# Shaping a minibinder for an NTF2 family protein

The surface this binder covers is mostly beta sheet, a hydrophobic patch bordered by charged side chains, with a loop and the start of a helix at one end. It belongs to a nuclear transport factor 2 (NTF2) family protein from Paraburkholderia, and the 63-residue minibinder lays two helices across it.

Target sequence: MSSALEVGSAFMTCLAQHDVNGALTMCAPHCSIQIVPLALEGAIHVEGRAFFENWFHAFPDLSLTTRRMFATRDDVVAVETSFDGTQANAFLGAINQEKHVDLDEAWLLRVNADYIENVKLRWCQNQLYRRLAVRRLDRVTITT

Starting binder: GITKEEEENLKKAEKEMLEEARRFVEKGEKAPLFLFFAKAMVEYFSEDARKELEKLIKEIEKQ

A model of the two together, with the target as the first chain:
Amino acid sequence: MSSALEVGSAFMTCLAQHDVNGALTMCAPHCSIQIVPLALEGAIHVEGRAFFENWFHAFPDLSLTTRRMFATRDDVVAVETSFDGTQANAFLGAINQEKHVDLDEAWLLRVNADYIENVKLRWCQNQLYRRLAVRRLDRVTITT
Amino acid sequence: GITKEEEENLKKAEKEMLEEARRFVEKGEKAPLFLFFAKAMVEYFSEDARKELEKLIKEIEKQ
């Protein structure tokens, strides 16, 4: 039996290796994902997979660092991360301008038994667009 | 159910988040990512820490 912290740590380790398939093995079949800055609510195995694959495609050199991780009595795992990378492909509607991104993120992972059942992810969208040198929002497609 | 190690980590996070919140208030900083995190976690803290963090969250929101 794995603790919530062990499950969350394994999930984040897989993401840090760009191993989307490995990360998703930590998720229950019905696991949901909410990506707050995108107003996206979906299935982690569908919309989540697409997001993670696009993320690592956009930043092939992406370094994801866990700054702090802890679990609650209700098996919610809180994770503070930062990602660092140079854009190599379009990301979230921002054209590729080969900009360097350094962005802090917050994750909440709800764990039930040995599996994650919900992932919530947040970052500051204005910080992201400033790093990507997006000058006007009308040049950015927002997907939901 | 959390383990004893997880309980110790939660207590450490409680102390650290209170210290972070006090710093954001002292500096007058907006802290949207911290607020997201703190609002989600505050209910799991001890009663005294919860009361203090809720007060600090409100102060940061006014900034």
């Amino acid at each position: 039996m794995s603790s919530a912290l062990e499950v969350g740590s394994a999930f984040m380790t897989c993401l840090a290796q760009h191993d989307v398939n490995g990360a998703l093995t930590m998720c229950a079949p019905h696991c949901s994902i909410q990506i707050v800055p995108l107003a996206l609510e979906g299935a982690i195995h569908v919309e989540g997979r697409a997001f993670f694959e696009n993320w690592f495609h956009a930043f092939p050199d992406l370094s994801l660092t866990t700054r702090r991780m802890f679990a609650t009595r209700d098996d919610v795992v809180a994770v503070e991360t930062s990602f660092d990378g140079t854009q190599a492909n379009a990301f979230l509607g921002a054209i590729n301008q080969e900009k360097h991104v350094d962005l802090d993120e917050a994750w909440l992972l709800r764990v039930n038994a040995d599996y994650i059942e919900n992932v919530k992810l947040r970052w500051c969208q204005n910080q992201l667009y400033r790093r990507l040198a997006v000058r006007r929002l009308d040049r950015v497609t927002i997907t939901t | 159910g959390i383990t004893k190690e997880e309980e110790e980590n939660l207590k450490k996070a409680e102390k650290e988040m209170l210290e972070e919140a006090r710093r954001f208030v002292e500096k007058g900083e907006k802290a949207p990512l911290f607020l997201f995190f703190a609002k989600a976690m505050v209910e799991y803290f001890s009663e005294d820490a919860r009361k203090e963090l809720e007060k600090l969250i409100k102060e940061i929101e006014k900034q």

The binder's first helix follows the target from Arg68 to Arg73, while its second crosses the sheet around the target's Ala78 and Ala106. Below, mutations are always in the binder, and the partners a binder residue touches are always in the target. All structures and outcomes here come from computer prediction, with nothing measured in an assay.

1. Is predicted binding stronger or weaker with N9W, which replaces a first-helix asparagine that only grazes Leu5 and Phe70? Weaker, so the starting design remains the current lead. The candidate cannot be placed on the target with confidence. Tryptophan may simply be too bulky for this spot.

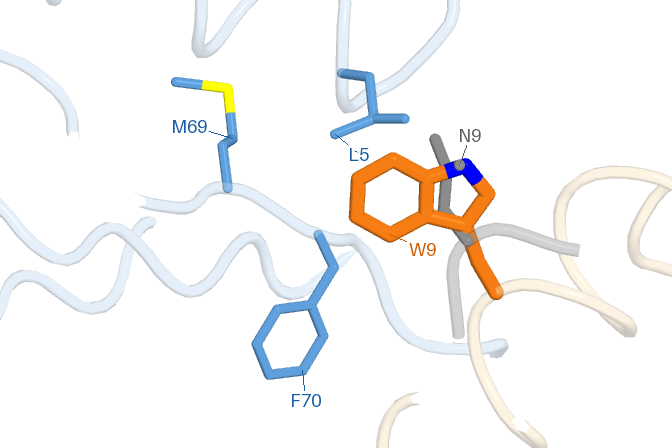
N9W beside the target's Leu5, Met69 and Phe70, with the old side chain gray, the new one orange and target residues blue. Here and below, any dashes link polar atoms that lie close in one sampled model; some don't hold up in repeat predictions, and the text doesn't count them.

2. Ile2, in the binder's opening loop, rests against Thr72 and Arg73. What does I2S do to binding? It is predicted to leave binding about unchanged, and is not kept. Serine finds no lasting partner, and the binder's Phe37 loses touch with Phe70. The isoleucine's packing appears dispensable.

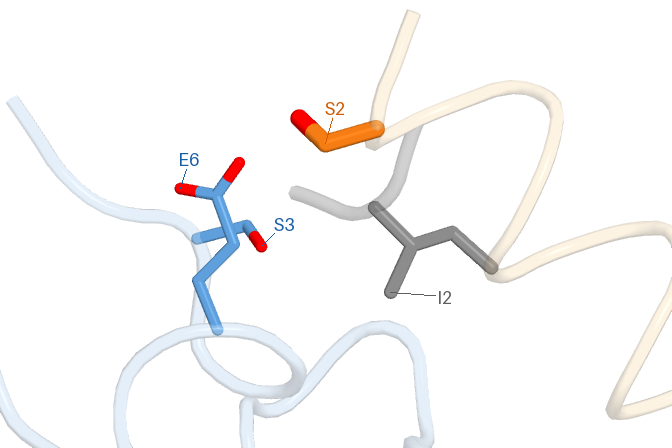
I2S with the target's Ser3 and Glu6, the old binder laid onto the new pose.

3. Glu20, on the first helix, forms a salt bridge with Arg68 but lies near the like-charged Glu80. How does E20D affect complex formation? Hardly at all in the prediction, so the current lead stays. The shorter aspartate scarcely reaches Arg68. Perhaps reduced repulsion offsets the lost bridge.

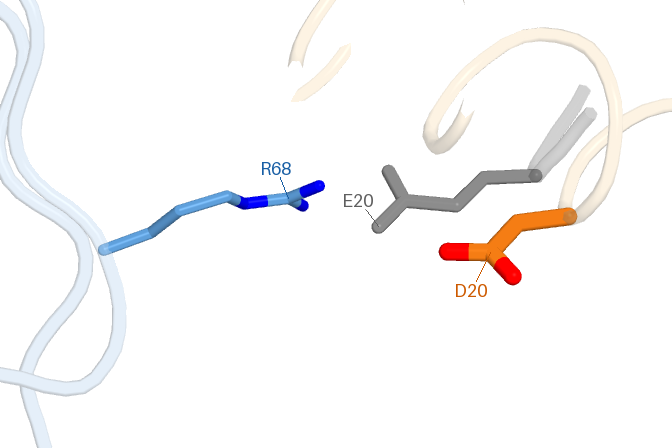
E20D beside the target's Arg68.

4. E16R/M17G replaces a glutamate paired with Arg68 and a methionine that brushes Arg68 and Phe70. Stronger or weaker? Predicted binding is weaker, and no reliable bound arrangement emerges. Arginine could repel Arg68 and glycine could loosen the first helix, but this candidate cannot separate the two.

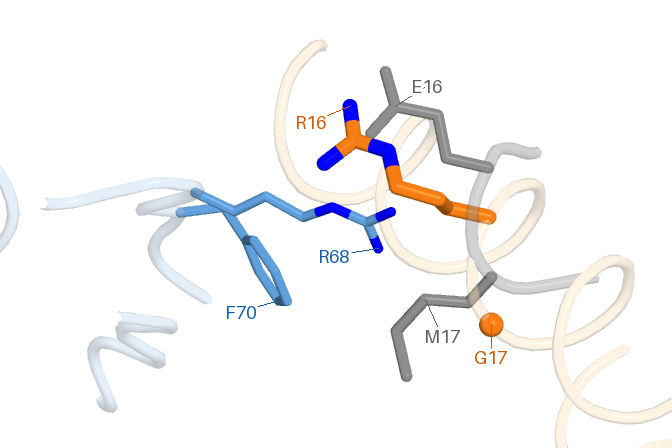
E16R/M17G with the target's Arg68 and Phe70.

5. Leu33, on the second helix, lies against Asp104, Glu105, Ala106 and Arg122. What does L33S do? It greatly enhances predicted binding and becomes the current lead. Serine hydrogen bonds to Asp104, and a small polar group probably suits this charged border better than leucine. Elsewhere, the binder's Glu7 gains a salt bridge with Arg73, Asn9 bonds to the Met69 backbone and Phe36 meets Trp123, though some contacts go, including Glu6's bond to Ser3.

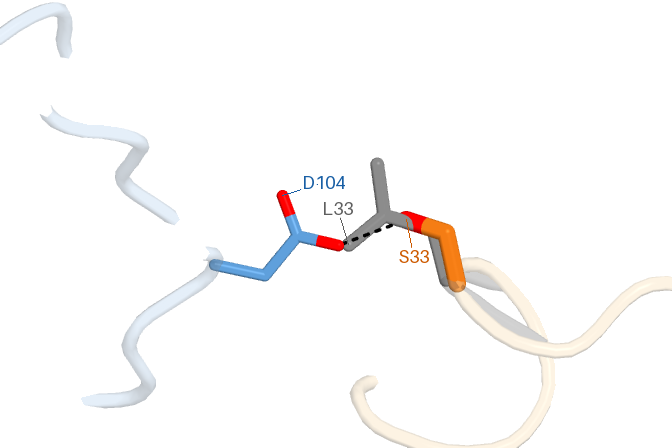
L33S with the target's Asp104, the old binder laid onto the new pose.

6. On the first helix, Glu6 hydrogen bonds to the backbone of Ala4 and Leu5 and touches Leu5 and Ala71, while Ala13 sits on Phe70. What is the outlook for the complex with E6F/A13F? Its formation is predicted to be strongly disfavoured. No trustworthy pose is available to inspect, but a phenylalanine side chain cannot make those hydrogen bonds, and a ring at position 13 might crowd Phe70.

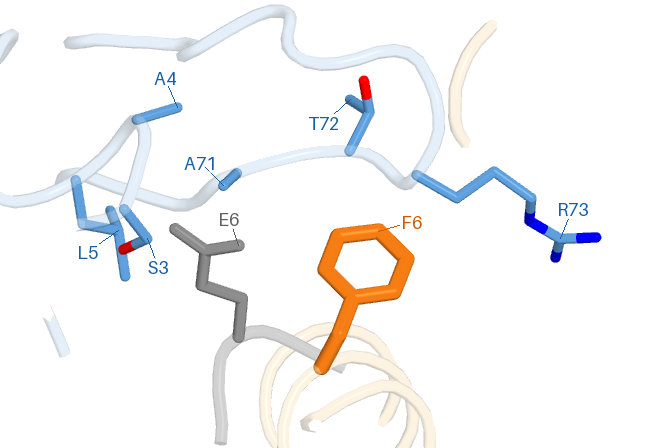
E6F among the target's Ser3, Ala4, Leu5, Ala71, Thr72 and Arg73.

7. Gly1 skims Asp75, and Glu20 pairs with Arg68. Does G1R/E20W make binding stronger or weaker? Far weaker, by prediction. Arg1 makes a backbone hydrogen bond to Asp75, but Trp20 hardly engages Arg68 and the binder's Leu10 leaves Arg73. Since E20D gives up the same bridge harmlessly, that loss alone seems an insufficient explanation.

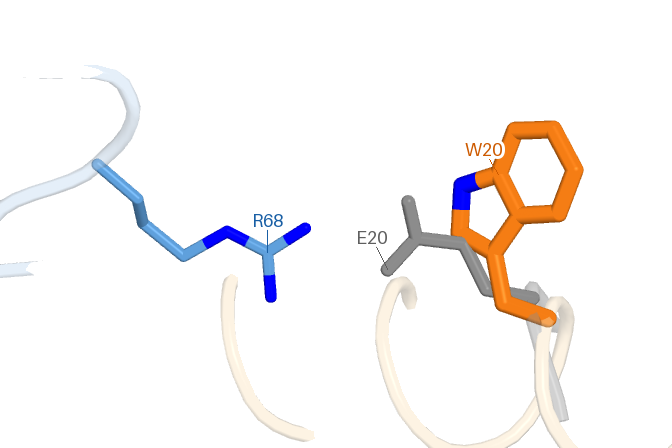
E20W next to the target's Arg68.

8. Met41, on the second helix, contacts Phe70 and Ala78 in the hydrophobic patch. What effect does M41V have? It enhances predicted binding and is carried forward. Valine keeps both partners, while the binder's Glu6 regains its bond to Ser3 and Glu16 loses its bridge to Arg68. A compact, less flexible side chain may cover this spot at a lower cost in lost motion.

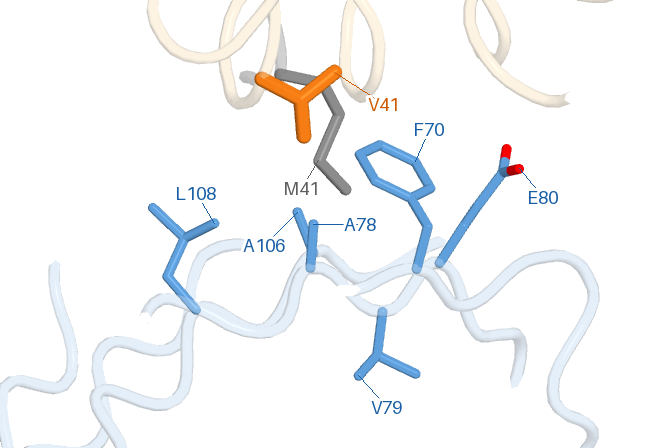
M41V with the target's Phe70, Ala78, Val79, Glu80, Ala106 and Leu108.

9. Phe37, one helical turn away, spans Phe70, Ala78, Val79, Glu80 and Ala106. How should F37Q affect complex formation? It is predicted to make little difference, and phenylalanine stays. Glutamine leans on Glu80 and hydrogen bonds to the Glu105 backbone, and the binder's Glu16 recovers its bridge. These polar contacts may compensate for the missing ring.

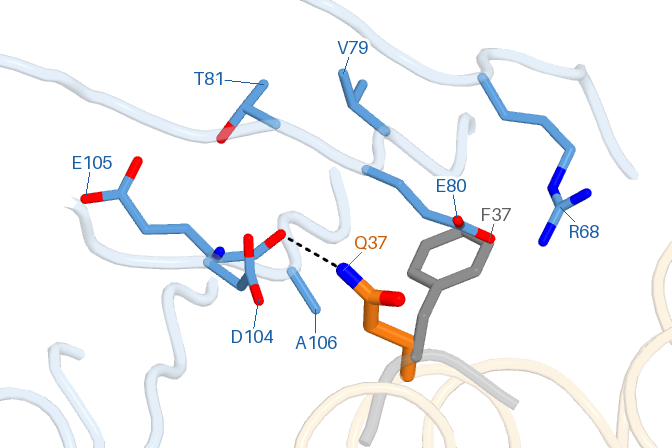
F37Q with target residues including Glu80, Asp104, Glu105 and Ala106.

10. F37V puts valine in place of that same sheet-spanning ring. Is binding stronger or weaker? Weaker, the prediction says. Valine retains only Phe70, and among other shifts the binder's Ser33 loses Asp104 and Phe36 loses Trp123. Unlike phenylalanine or glutamine, valine is probably too short to reach across to Glu80.

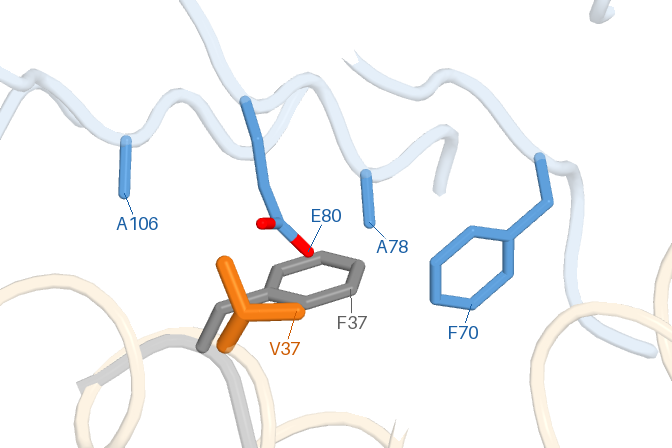
F37V with the target's Phe70, Ala78, Glu80 and Ala106, the old binder laid onto the new pose.

11. What does F37Y do, adding just a hydroxyl to the ring that lies over Ala78 and its neighbours? It severely impairs predicted binding. Tyrosine keeps every partner except Ala78, so the contacts hardly explain so large a drop. One possibility is that the rigid ring holds its hydroxyl where it cannot bond, whereas flexible glutamine can find a partner.

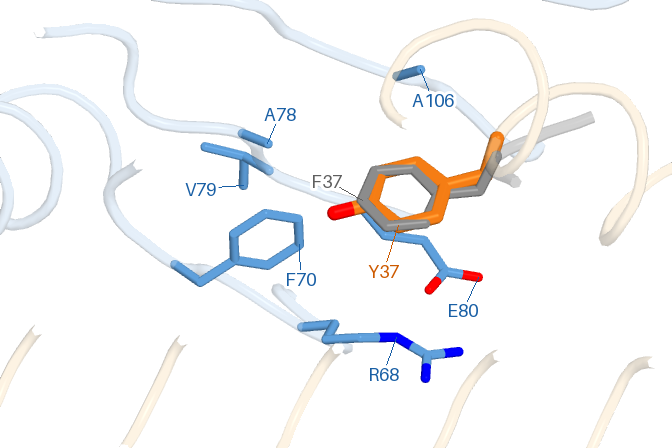
F37Y among the target's Arg68, Phe70, Ala78, Val79, Glu80 and Ala106.

12. Glu7 forms a salt bridge with Arg73, and Ala40, on the second helix, only just meets Ala106, Leu108 and Arg122. How does complex formation fare with E7L/A40Q? It is predicted to be favoured, and both mutations join the current lead. Leu7 merely brushes Arg73, while Gln40 settles against Ala106 and Arg122, hydrogen bonding to the latter. The binder's Glu16 also regains Arg68. Glutamine's reach is a plausible reason, though neither mutation is tested alone.

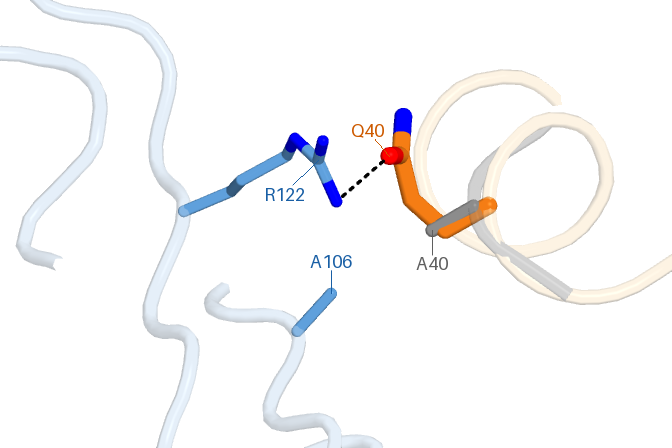
A40Q with the target's Ala106 and Arg122.

13. Q40E puts a charge on the side chain that touches Ala106 and hydrogen bonds to Arg122. Stronger or weaker? Computed binding is weaker. Glutamate keeps the packing and forms salt bridges with Lys120 and Arg122, so the contacts do not account for the result. Stripping water from a charged group may cost more here than the bridges return.

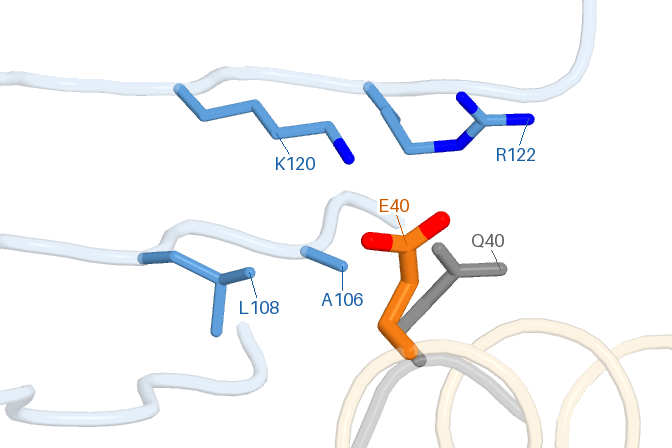
Q40E with the target's Ala106, Leu108, Lys120 and Arg122.

14. Leu7 lightly touches Arg73, and Glu20 pairs with Arg68. What does L7E/E20Y do to binding? It is predicted to impair it. The restored Glu7 bridges to Arg73 again, while Tyr20 makes only glancing contact with Arg68. An aromatic ring may suit position 20 poorly, or leucine may be preferable at position 7.

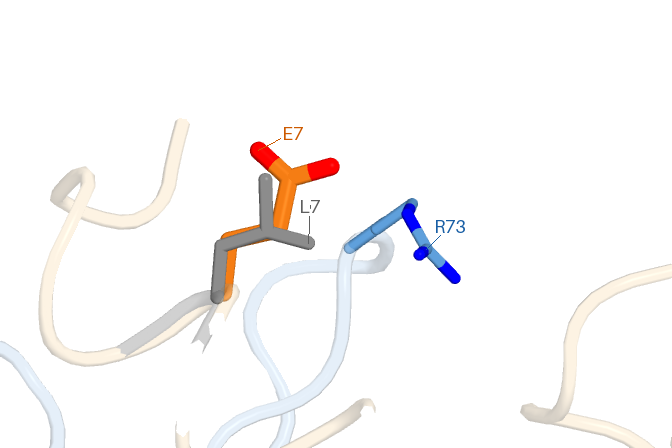
L7E beside the target's Arg73.

15. Phe36, on the second helix, nestles against Glu105, Ala106, Arg122 and Trp123. What should F36W mean for complex formation? It is predicted to be heavily disfavoured. Tryptophan holds on to Ala106 and Arg122 but loses Glu105 and Trp123, suggesting that the larger ring cannot sit the way phenylalanine does.

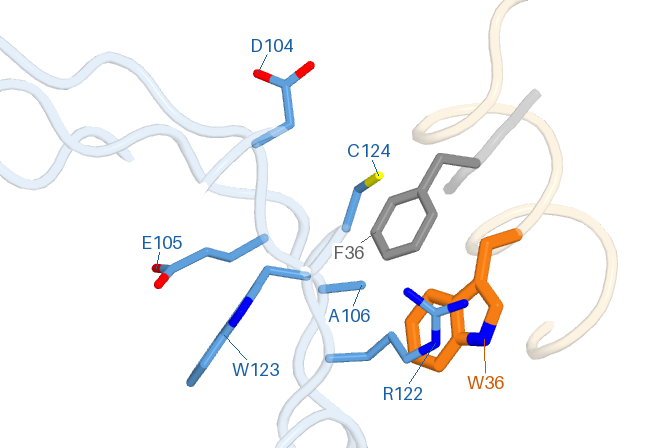
F36W among the target's Asp104, Glu105, Ala106, Arg122, Trp123 and Cys124.

16. Ile2 rests on Thr72 and Arg73, and Gln40 engages Ala106 and Arg122. Is binding stronger or weaker with I2Y/Q40D? Much weaker, as modelled. Tyr2 keeps the packing and bonds to the Arg73 backbone, while Asp40 touches Leu108 and bridges to Arg122. However, the binder's Glu6 loses its hydrogen bonds to Ser3, Ala4 and Leu5. That loss may contribute, as may the charge at position 40.

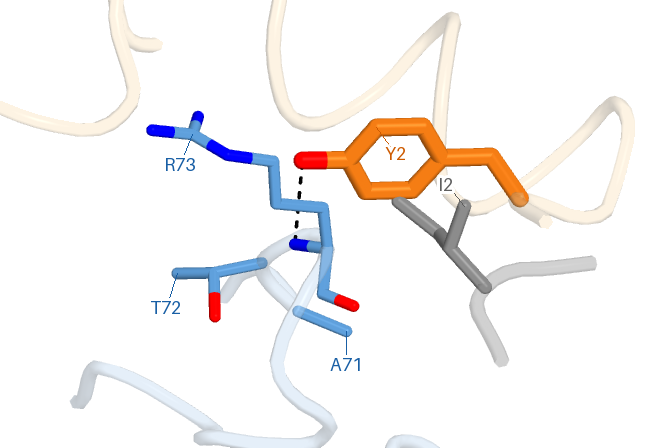
I2Y with the target's Ala71, Thr72 and Arg73.

17. E6V/Q40N replaces the glutamate bonded to Ser3, Ala4 and Leu5 and shortens the glutamine bonded to Arg122. What does the pair do? It impairs predicted binding. Asn40 still touches Ala106 and bonds to Arg122, while Val6 offers only packing against Ala71 and Thr72. The missing glutamate bonds are a reasonable suspect, but other contacts shift too, and neither mutation is isolated.

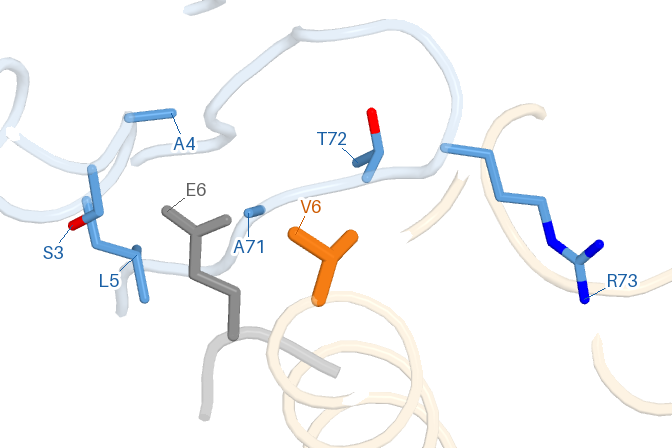
E6V among the target's Ser3, Ala4, Leu5, Ala71, Thr72 and Arg73.

18. How does I2H, replacing the isoleucine against Thr72 and Arg73, affect complex formation? It is predicted to be disfavoured. Histidine bonds to the backbone of both, but the binder's Asn9 loses Met69, Leu10 loses Arg73 and Glu16 loses Arg68. Since serine is tolerated here in the starting design, the trouble may be a nudge to the first helix rather than the absence of isoleucine.

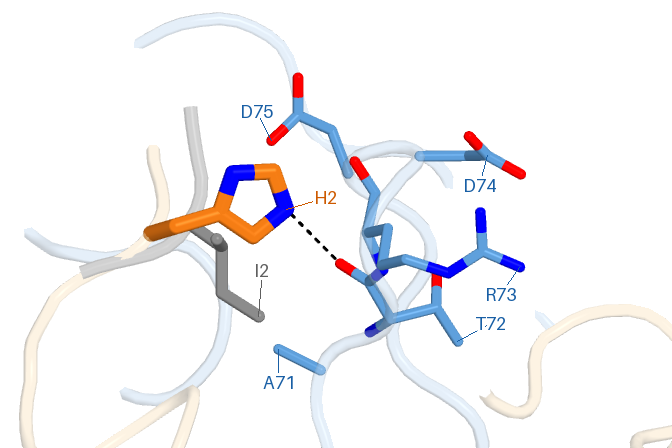
I2H with the target's Ala71, Thr72, Arg73, Asp74 and Asp75.

The best design of the series carries E7L/L33S/A40Q/M41V. It is predicted to bind far better than the start, and its interface is modelled with confidence.

Final binder: GITKEELENLKKAEKEMLEEARRFVEKGEKAPSFLFFAKQVVEYFSEDARKELEKLIKEIEKQ

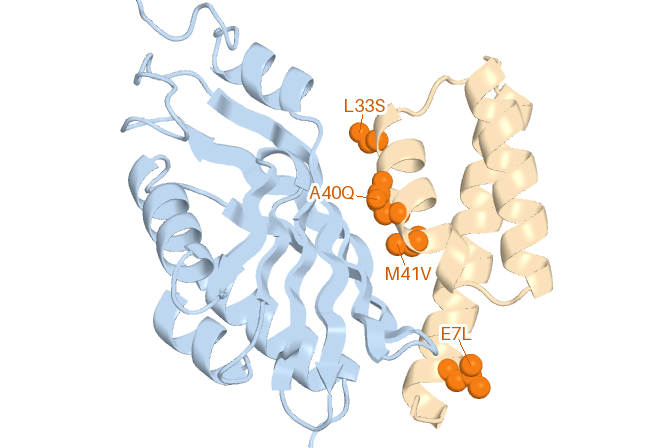
The whole final complex, with the target pale blue, the binder pale orange and side chains that differ from the start as orange spheres.

So what does this target want? On the binder's second helix, the predictions favour closely fitted hydrophobic groups: Phe36 against Arg122 and Trp123, Phe37 across the sheet, and compact Val41 on Phe70, with Tyr44 lying over Val76 and Leu108. Glutamine can stand in at position 37, but valine or tyrosine there, and tryptophan at 36, are best avoided.

At the charged border, the predictions favour neutral hydrogen bonding side chains, with Ser33 facing Asp104 and Gln40 facing Arg122. An added salt bridge is no guarantee of improvement, as glutamate at 40 shows.

On the first helix, they favour keeping Glu6 bonded to the start of the target's helix, modest side chains at 9 and 13, and acidic residues at 16 and 20 facing Arg68, although much of that evidence comes from paired mutations. Position 20 tolerates aspartate, and position 2 in the opening loop tolerates serine. New aromatic rings are the thing to avoid along this stretch, since every candidate that adds one is predicted to bind more weakly.